Changes to an antibody Fv against a DUF5666 domain-containing protein

A lone arginine stood among the acidic side chains of the binding site on the target, a DUF5666 domain-containing protein from Gammaproteobacteria. Every structure here was predicted, and each binding verdict was computed from the modelled interface rather than measured.

Target sequence: MLKRIACVASSLTLTFAAAAHADDIEGEIEAVDGDNQTLTVQGITFHTDDSTDYDDGLSSFDDLEVGQRVEIDFDYDGERHMATEIELDD

Starting design: VH: QVQLVQSGAEVKKPGASVKVSCKASGYTFRKYQIHWVRQAPGQGLEWVGWIFPKFDIAFYAQKFRGRVTMTRDTSISTAYMELSRLRSDDTAVYYCARLVFGKSILGYYFDPWGRGTLVTVSS VL: QAVLTQPPSVSGAPGQRVTISCTGSSSNIGGGLSVHWYQQLPGTAPKLLIYENDKRPSGVPDRFSGSKSGTSASLAITGLQAEDEADYYCQSYLTSVPEYVFGGGTQLTVL

In silico complex, binder last:
């Protein structure tokens, strides 16, 4: 069901949803899918794209490996959890 | 002391719904997934699903999709599991447990566990 | 069939060593995923016993040990005591679904 996901749709009314820091998650990378440009942390799949910022020991998607501990900042666009920043969490 | 305190036993009729609560203390509630695991009388442990309180994201085992809903109230550090359209074979002790991980790759385990909530479904 | 297979029961005399197996597949234990063990005393909730294959949380005696090899994991209990009589469950994470899975459980009897 989309109830937990749909909460974002009404936030697009140009209110101030962007004022808070993006949600962030810490954990170990469980999977990296180069074909779909995704990574999985704590059972949640995060999508990346050209705008995803890589910091603190990472330069690009190709640096991601299963077993790394990362912090991911992300937004929910109503369908996918989109990574806005990924950095090693040491 | 990290603790998970669950609501009391429930007796329900077939076709009803039940909502079990799990109140957390002694750690930052929103940072860790809460998992639900059930155990029918004389049977083993069966994973039901999880909720991630920070994000209000839930994931359910395939067997329970369509009948289970997991929610939380971060203001009182409480997770909930609601199971609908109850059948007699839903009679079980329902445990909540916190998912944690150590430094080893993909070492996700449960610590602590609540004491369990017995749900009895009988006509 | 259970994804993680445990013997339904094992037994031993006080002071002896017993082992409890947990057999998985290449998609879980054999793929490098960790195995955790829980002890459930009669009428109580499960309690973490061994995590990340072989680590003991504070308060668990060193006569409990865990290991993993190939597609199987093992819990060993040495110096068996009456209080060890319980059900024991292994647990892992099945990444391909994804789901958290428990073995079927092993009832340990101390003779």
């Amino acid at each position: 069901m989309l109830k937990r996901i749909a909460c974002v749709a009404s936030s697009l009314t140009l209110t101030f949803a962007a004022a808070a820091h993006a949600d962030d998650i810490e954990g170990e990378i469980e999977a990296v899918d180069g074909d779909n440009q995704t990574l999985t942390v704590q059972g949640i799949t995060f999508h990346t794209d050209d705008s995803t910022d890589y910091d603190d020991g990472l330069s690009s998607f190709d640096d991601l490996e299963v077993g790394q501990r990362v912090e991911i900042d992300f937004d929910y666009d109503g369908e996918r959890h989109m990574a806005t920043e990924i950095e090693l969490d040491d | 002391q990290v603790q998970l305190v669950q609501s009391g036993a429930e007796v329900k009729k077939p076709g009803a719904s039940v909502k079990v609560s799990c109140k957390a203390s002694g750690y930052t509630f929103r940072k860790y997934q809460i998992h639900w695991v059930r155990q029918a009388p004389g049977q083993g442990l069966e994973w039901v699903g999880w909720i991630f309180p920070k994000f209000d994201i839930a994931f359910y085992a395939q067997k329970f999709r369509g009948r289970v809903t997991m929610t939380r109230d971060t203001s009182i550090s409480t997770a909930y599991m609601e199971l609908s359209r109850l059948r007699s074979d839903d009679t079980a002790v329902y445990y909540c447990a916190r998912l944690v991980f150590g430094k080893s790759i993909l070492g996700y385990y449960f610590d602590p566990w609540g004491r369990g909530t017995l749900v009895t479904v009988s006509s | 069939q259970a994804v993680l297979t445990q013997p339904p029961s094992v037994s031993g005399a006080p002071g002896q060593r017993v082992t409890i197996s947990c057999t998985g597949s290449s998609s879980n234990i054999g793929g490098g995923l960790s195995v955790h063990w829980y002890q459930q005393l009669p009428g109580t909730a499960p309690k973490l016993l061994i995590y990340e294959n072989d680590k003991r949380p504070s308060g668990v005696p060193d006569r409990f040990s865990g290991s993993k090899s190939g597609t199987s994991a093992s819990l060993a209990i040495t110096g068996l005591q009456a209080e060890d009589e319980a059900d024991y469950y292994c647990q892992s994470y099945l990444t391909s679904v994804p789901e958290y899975v428990f073995g079927g459980g092993t009832q340990l009897t101390v003779l």

Numbering ran sequentially along each chain. HC and LC mark the binder's heavy and light chains, and numbered residues without either label are the target's. Each design was built on the best so far, called the baseline.

Design 1 changed HC Leu106 to Ile in CDR-H3 and LC Tyr93 to Lys in CDR-L3. The leucine had touched Glu28 and Glu30, its backbone hydrogen-bonded to Glu28, and the tyrosine had hydrogen-bonded to Glu30. Relative to the start, the pair was predicted to favor complex formation, and both were kept. The pose shifted, the isoleucine only grazed Arg69, and the lysine formed a salt bridge with Glu30. HC Lys54 switched its salt bridge from Asp24 to Asp23. Added positive charge plausibly suited this acidic surface, though the two changes were not separated here.

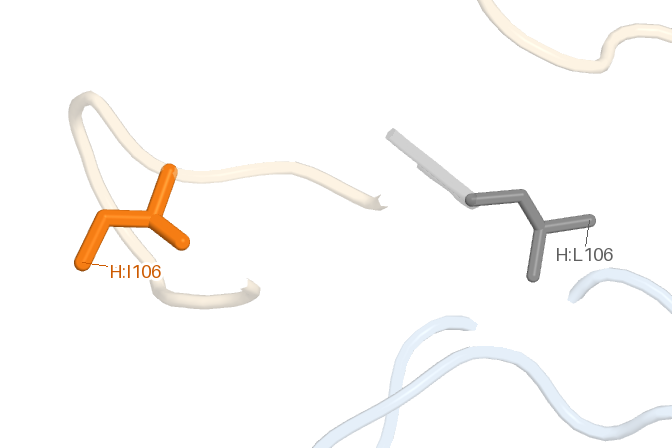
HC Leu106 to Ile, with the old binder laid onto the new pose, old side chain gray and new orange; target residues, blue in close-ups, were too distant to draw. Throughout, dashed lines are the polar contacts of just the one model drawn; the discussion ignores those that don't recur across predictions.

Design 2 changed HC Phe101 to Leu in CDR-H3, where the ring had rested against Glu26, Gly27 and Arg69. With leucine in place, the binder was predicted to outbind the baseline, and the change was carried forward. Leucine kept Glu26 and Arg69 and reached Gln42, perhaps because a smaller hydrophobic group fitted better between them.

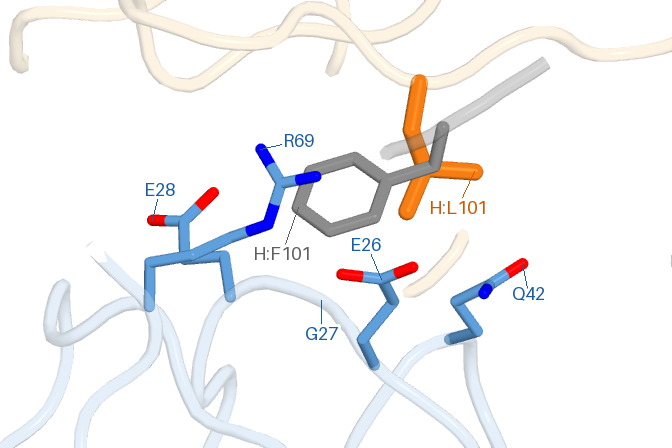
HC Phe101 to Leu, with Glu26, Gly27, Gln42 and Arg69.

Design 3 changed LC Lys93, the salt-bridge partner of Glu30, back to Tyr. Against the baseline, this lowered predicted affinity, so lysine stayed. Tyrosine hydrogen-bonded to Glu30, but HC Lys54 lost its bridge to Asp23 and HC Phe55 left Ile44 and Phe46. Lysine seemed to support better seating of CDR-H2, across the interface.

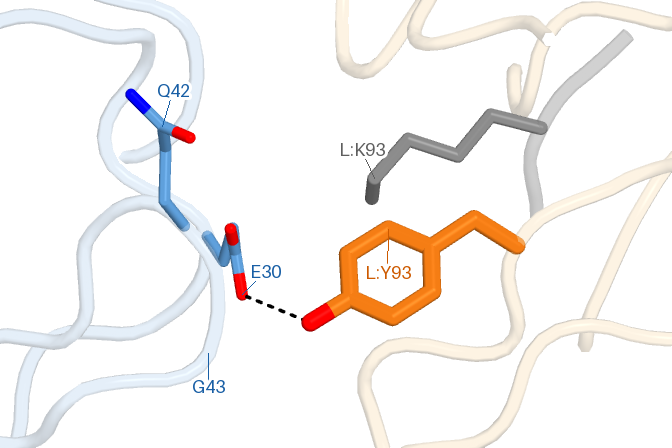
LC Lys93 to Tyr, with Glu30, Gln42 and Gly43.

Design 4 changed HC Trp50 to Val in CDR-H2 and LC Leu33 to Val in CDR-L1. The tryptophan had lain against Gly43, and the leucine had brushed Glu28. The computed verdict was strongly destabilizing for binding, and neither was kept. The pose moved, and neither valine held a steady contact. Losing the broad indole was a plausible cause, but the LC change could have contributed.

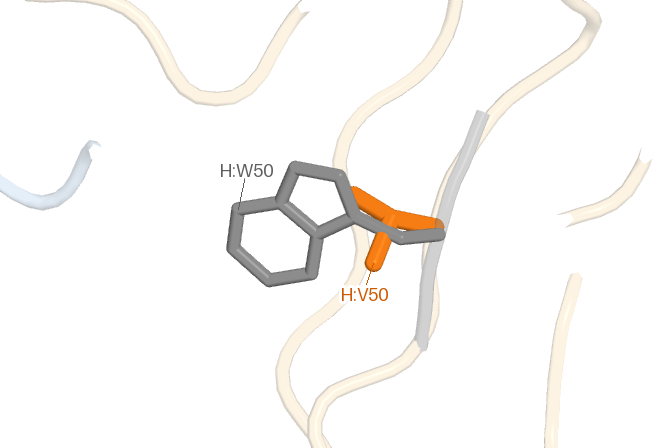
HC Trp50 to Val, with the old binder laid onto the new pose and no target residue in range.

Design 5 changed HC Phe52 to Pro and HC Phe55 to Ser in CDR-H2. Both rings had covered Ile25 and Ile44, the first also meeting Gln42 and the second Phe46, Phe74 and His81. Relative to the baseline, the pair was predicted to strongly disfavor complex formation and was dropped. No reliable pose emerged, probably because neither replacement could cover this hydrophobic patch.

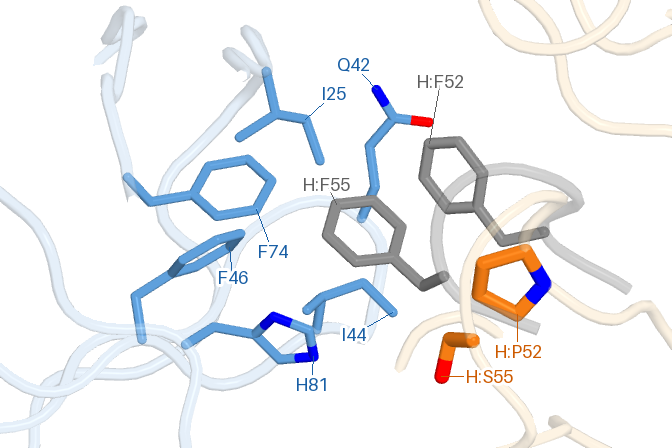
HC Phe52 to Pro and HC Phe55 to Ser, laid onto the earlier pose, with Ile25, Ile44, Phe46 and Phe74.

Design 6 changed HC Tyr108 to Arg in CDR-H3. The tyrosine had leaned on Glu28 and hydrogen-bonded to its backbone. With arginine in place, the binder was predicted to fall far short of the baseline, which stood. Arginine formed salt bridges with Glu28 and Glu30, while LC Lys93 lost its own and HC Leu101 left Glu26. New charge pairs apparently could not replace the ring and its backbone bond.

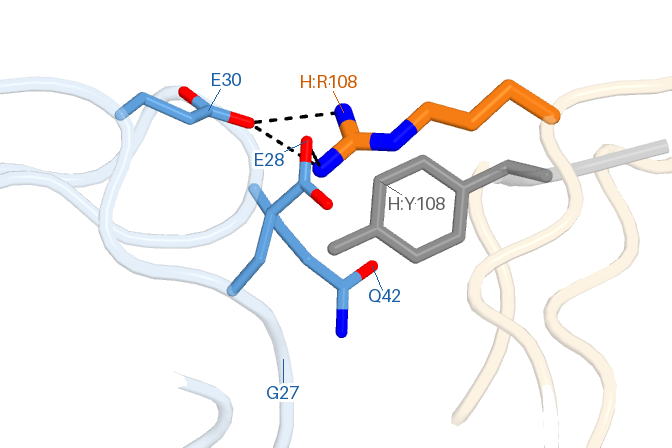
HC Tyr108 to Arg, with Gly27, Glu28, Glu30 and Gln42.

Design 7 changed HC Phe55 to Lys, replacing the ring that touched Ile25, Ile44, Phe46, Phe74 and His81. Against the baseline, this sharply lowered predicted affinity and was discarded. The complex could not be modelled with confidence. Despite the target's overall acidity, this spot probably needed a nonpolar group, since burying a charge is costly.

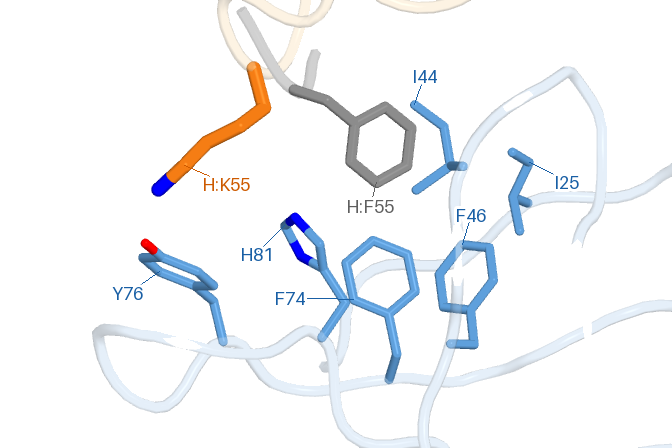
HC Phe55 to Lys, laid onto the earlier pose, with Ile25, Ile44, Phe46, Phe74 and His81.

Design 8 changed HC Trp50, which covered Gly43, to Tyr. The modelled verdict was strongly destabilizing, and tryptophan stayed. Tyrosine only skimmed Gln42 and Gly43, although HC Gln33 gained a hydrogen bond to Gln42. Glycine leaves its backbone exposed, and the larger indole probably covered that surface better than a single ring.

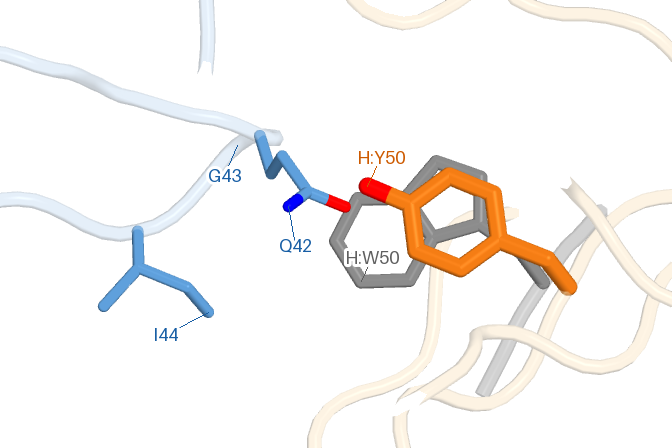
HC Trp50 to Tyr, with Gln42, Gly43 and Ile44.

Design 9 changed HC Trp50 to Tyr and LC Lys93 to His, replacing the partners of Gly43 and Glu30. Relative to the baseline, the pair was predicted to disfavor complex formation heavily and was set aside. Tyrosine again made only glancing contact, and histidine hydrogen-bonded to Glu28 instead of pairing with Glu30. Since the tyrosine alone had caused a large loss, the histidine's effect remained unclear.

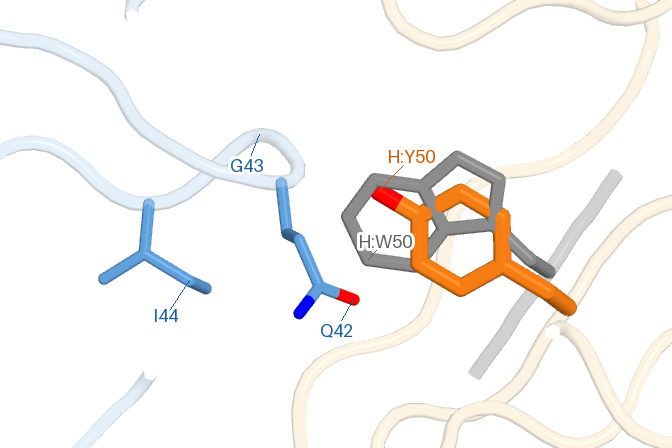
HC Trp50 to Tyr in design 9, with Gln42, Gly43 and Ile44.

Design 10 changed HC Ser104, a CDR-H3 residue with no lasting target contact, to Gly. With glycine in place, the binder was predicted to outbind the baseline, and replaced it. Glycine merely brushed Glu28, but the backbone of HC Ile106 gained a hydrogen bond to that residue, while LC Lys93 lost its salt bridge. Glycine's conformational freedom may have let the loop settle against the target strand.

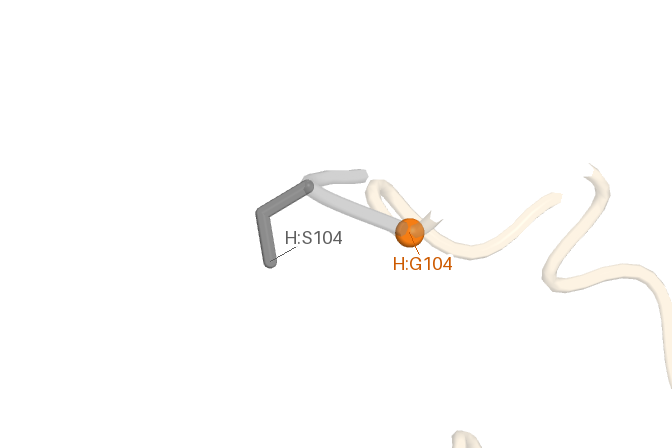
HC Ser104 to Gly, with the old binder laid onto the new pose and no target residue in range.

Design 11 changed HC Trp50 to Asn and, in CDR-H3, HC Gly102 to Asp. The tryptophan had covered Gly43 and Ile44, and the glycine backbone had hydrogen-bonded to Arg69. The computed verdict was strongly destabilizing, and both were dropped. Neither new residue stayed in contact, and HC Ile106 lost its bond to Glu28. Lost packing, a disturbed loop or added negative charge could each have contributed.

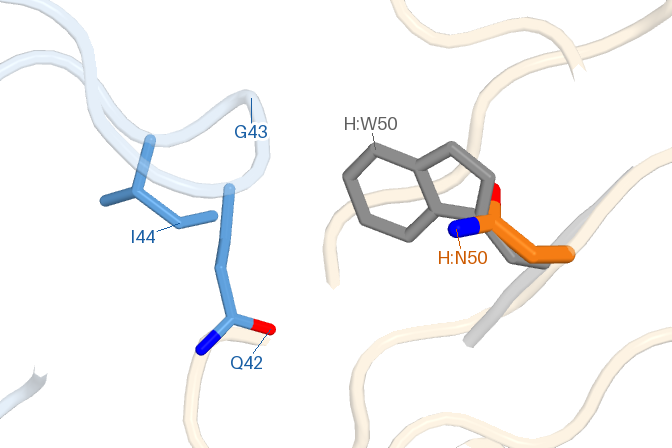
HC Trp50 to Asn, with Gln42, Gly43 and Ile44.

Design 12 changed HC Phe52, which sat against Ile25, Gln42 and Ile44, to Val. The verdict was a large predicted destabilization, so phenylalanine remained. Valine scarcely reached Gln42 and Ile44, and HC Phe55 slipped off Phe46 and His81. The ring seemed both to fill space and to position its neighbor.

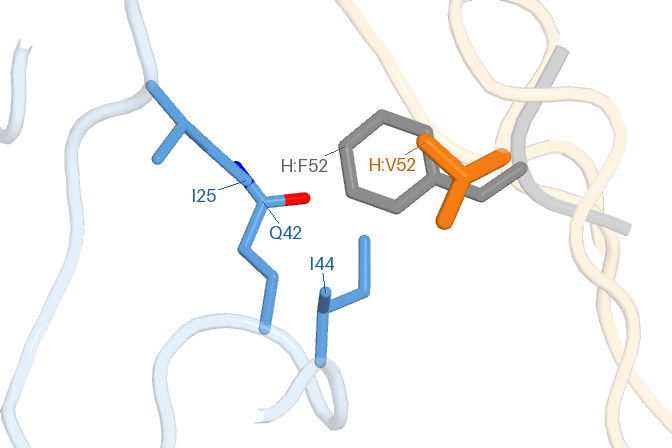
HC Phe52 to Val, with Ile25, Gln42 and Ile44.

Design 13 changed HC Leu101, then touching Glu26 and Gln42, to Gln. Relative to the baseline, this was predicted to strongly disfavor complex formation and was not kept. Glutamine retained only Gln42. A polar amide may have packed less well, though one lost contact hardly explained so large a drop.

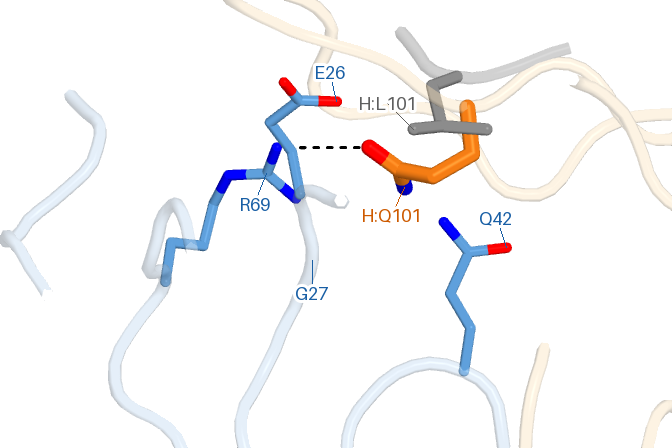
HC Leu101 to Gln, with the old binder laid onto the new pose, beside Glu26, Gly27, Gln42 and Arg69.

Design 14 changed LC Lys93, by now only grazing Glu30, to Tyr. With tyrosine in place, the binder was predicted to underperform the baseline by a wide margin, and lysine was retained. Tyrosine lay against Glu30 and hydrogen-bonded to it, but HC Arg30 and HC Lys54 lost their bridges to Asp23. As in design 3, the cost seemed to arise across the interface.

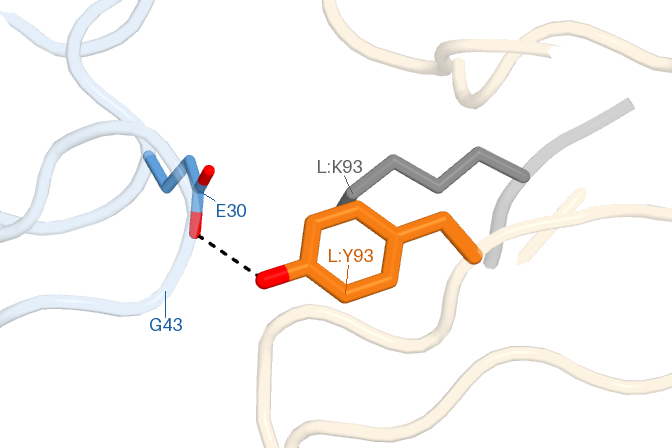
LC Lys93 to Tyr, with Glu30 and Gly43.

Design 15 changed HC Arg30 to Ile in CDR-H1 and HC Phe52 to Asp. The arginine had paired with Asp23, and the ring had met Ile25, Gln42 and Ile44. Against the baseline, the pair greatly lowered predicted affinity and was rejected. No dependable pose was found. A carboxylate facing the isoleucines and a lost salt bridge were both plausible causes.

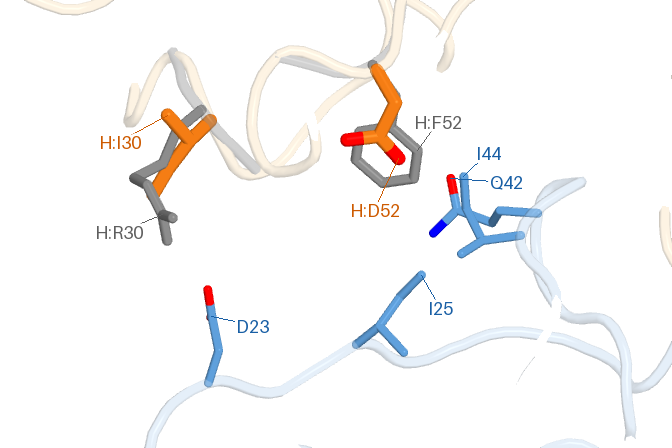
HC Arg30 to Ile and HC Phe52 to Asp, laid onto the earlier pose, with Asp23, Ile25, Gln42 and Ile44.

Design 10 was the best overall, with a confidently modelled interface and far better predicted binding than the start. It carried HC Phe101 to Leu, HC Ser104 to Gly, HC Leu106 to Ile and LC Tyr93 to Lys. Only the isoleucine was never tested separately.

Final design: VH: QVQLVQSGAEVKKPGASVKVSCKASGYTFRKYQIHWVRQAPGQGLEWVGWIFPKFDIAFYAQKFRGRVTMTRDTSISTAYMELSRLRSDDTAVYYCARLVLGKGIIGYYFDPWGRGTLVTVSS VL: QAVLTQPPSVSGAPGQRVTISCTGSSSNIGGGLSVHWYQQLPGTAPKLLIYENDKRPSGVPDRFSGSKSGTSASLAITGLQAEDEADYYCQSKLTSVPEYVFGGGTQLTVL

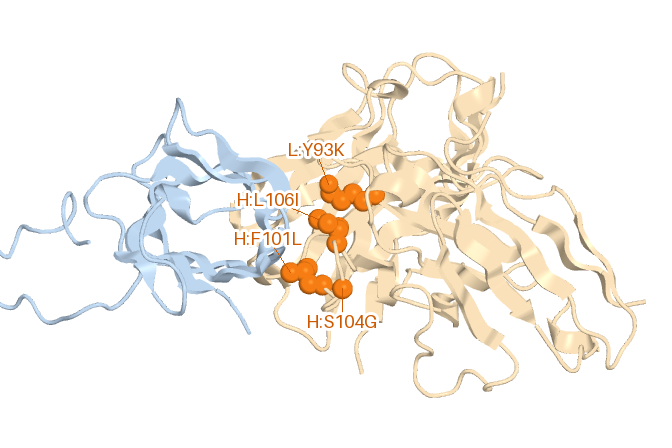
The final complex, target pale blue and binder pale orange, with side chains that differ from the start as orange spheres.

The predictions favored large aromatics in CDR-H2: HC Trp50 over Gly43, and HC Phe52 and HC Phe55 on the hydrophobic patch around Ile25 and Ile44. In CDR-H3 they favored the compact, nonpolar HC Leu101, the flexible HC Gly104, and HC Tyr108 bonded to the Glu28 backbone. The best model also had backbone bonds from HC Gly102 to Arg69 and HC Ile106 to Glu28, with HC Arg30 and HC Lys54 pairing with Asp23. LC Lys93 was preferred to tyrosine even without a steady salt bridge. The predictions disfavored shrinking the aromatics, putting polar or charged groups at nonpolar contacts, and trading a well-placed ring for extra salt bridges simply because the target was acidic.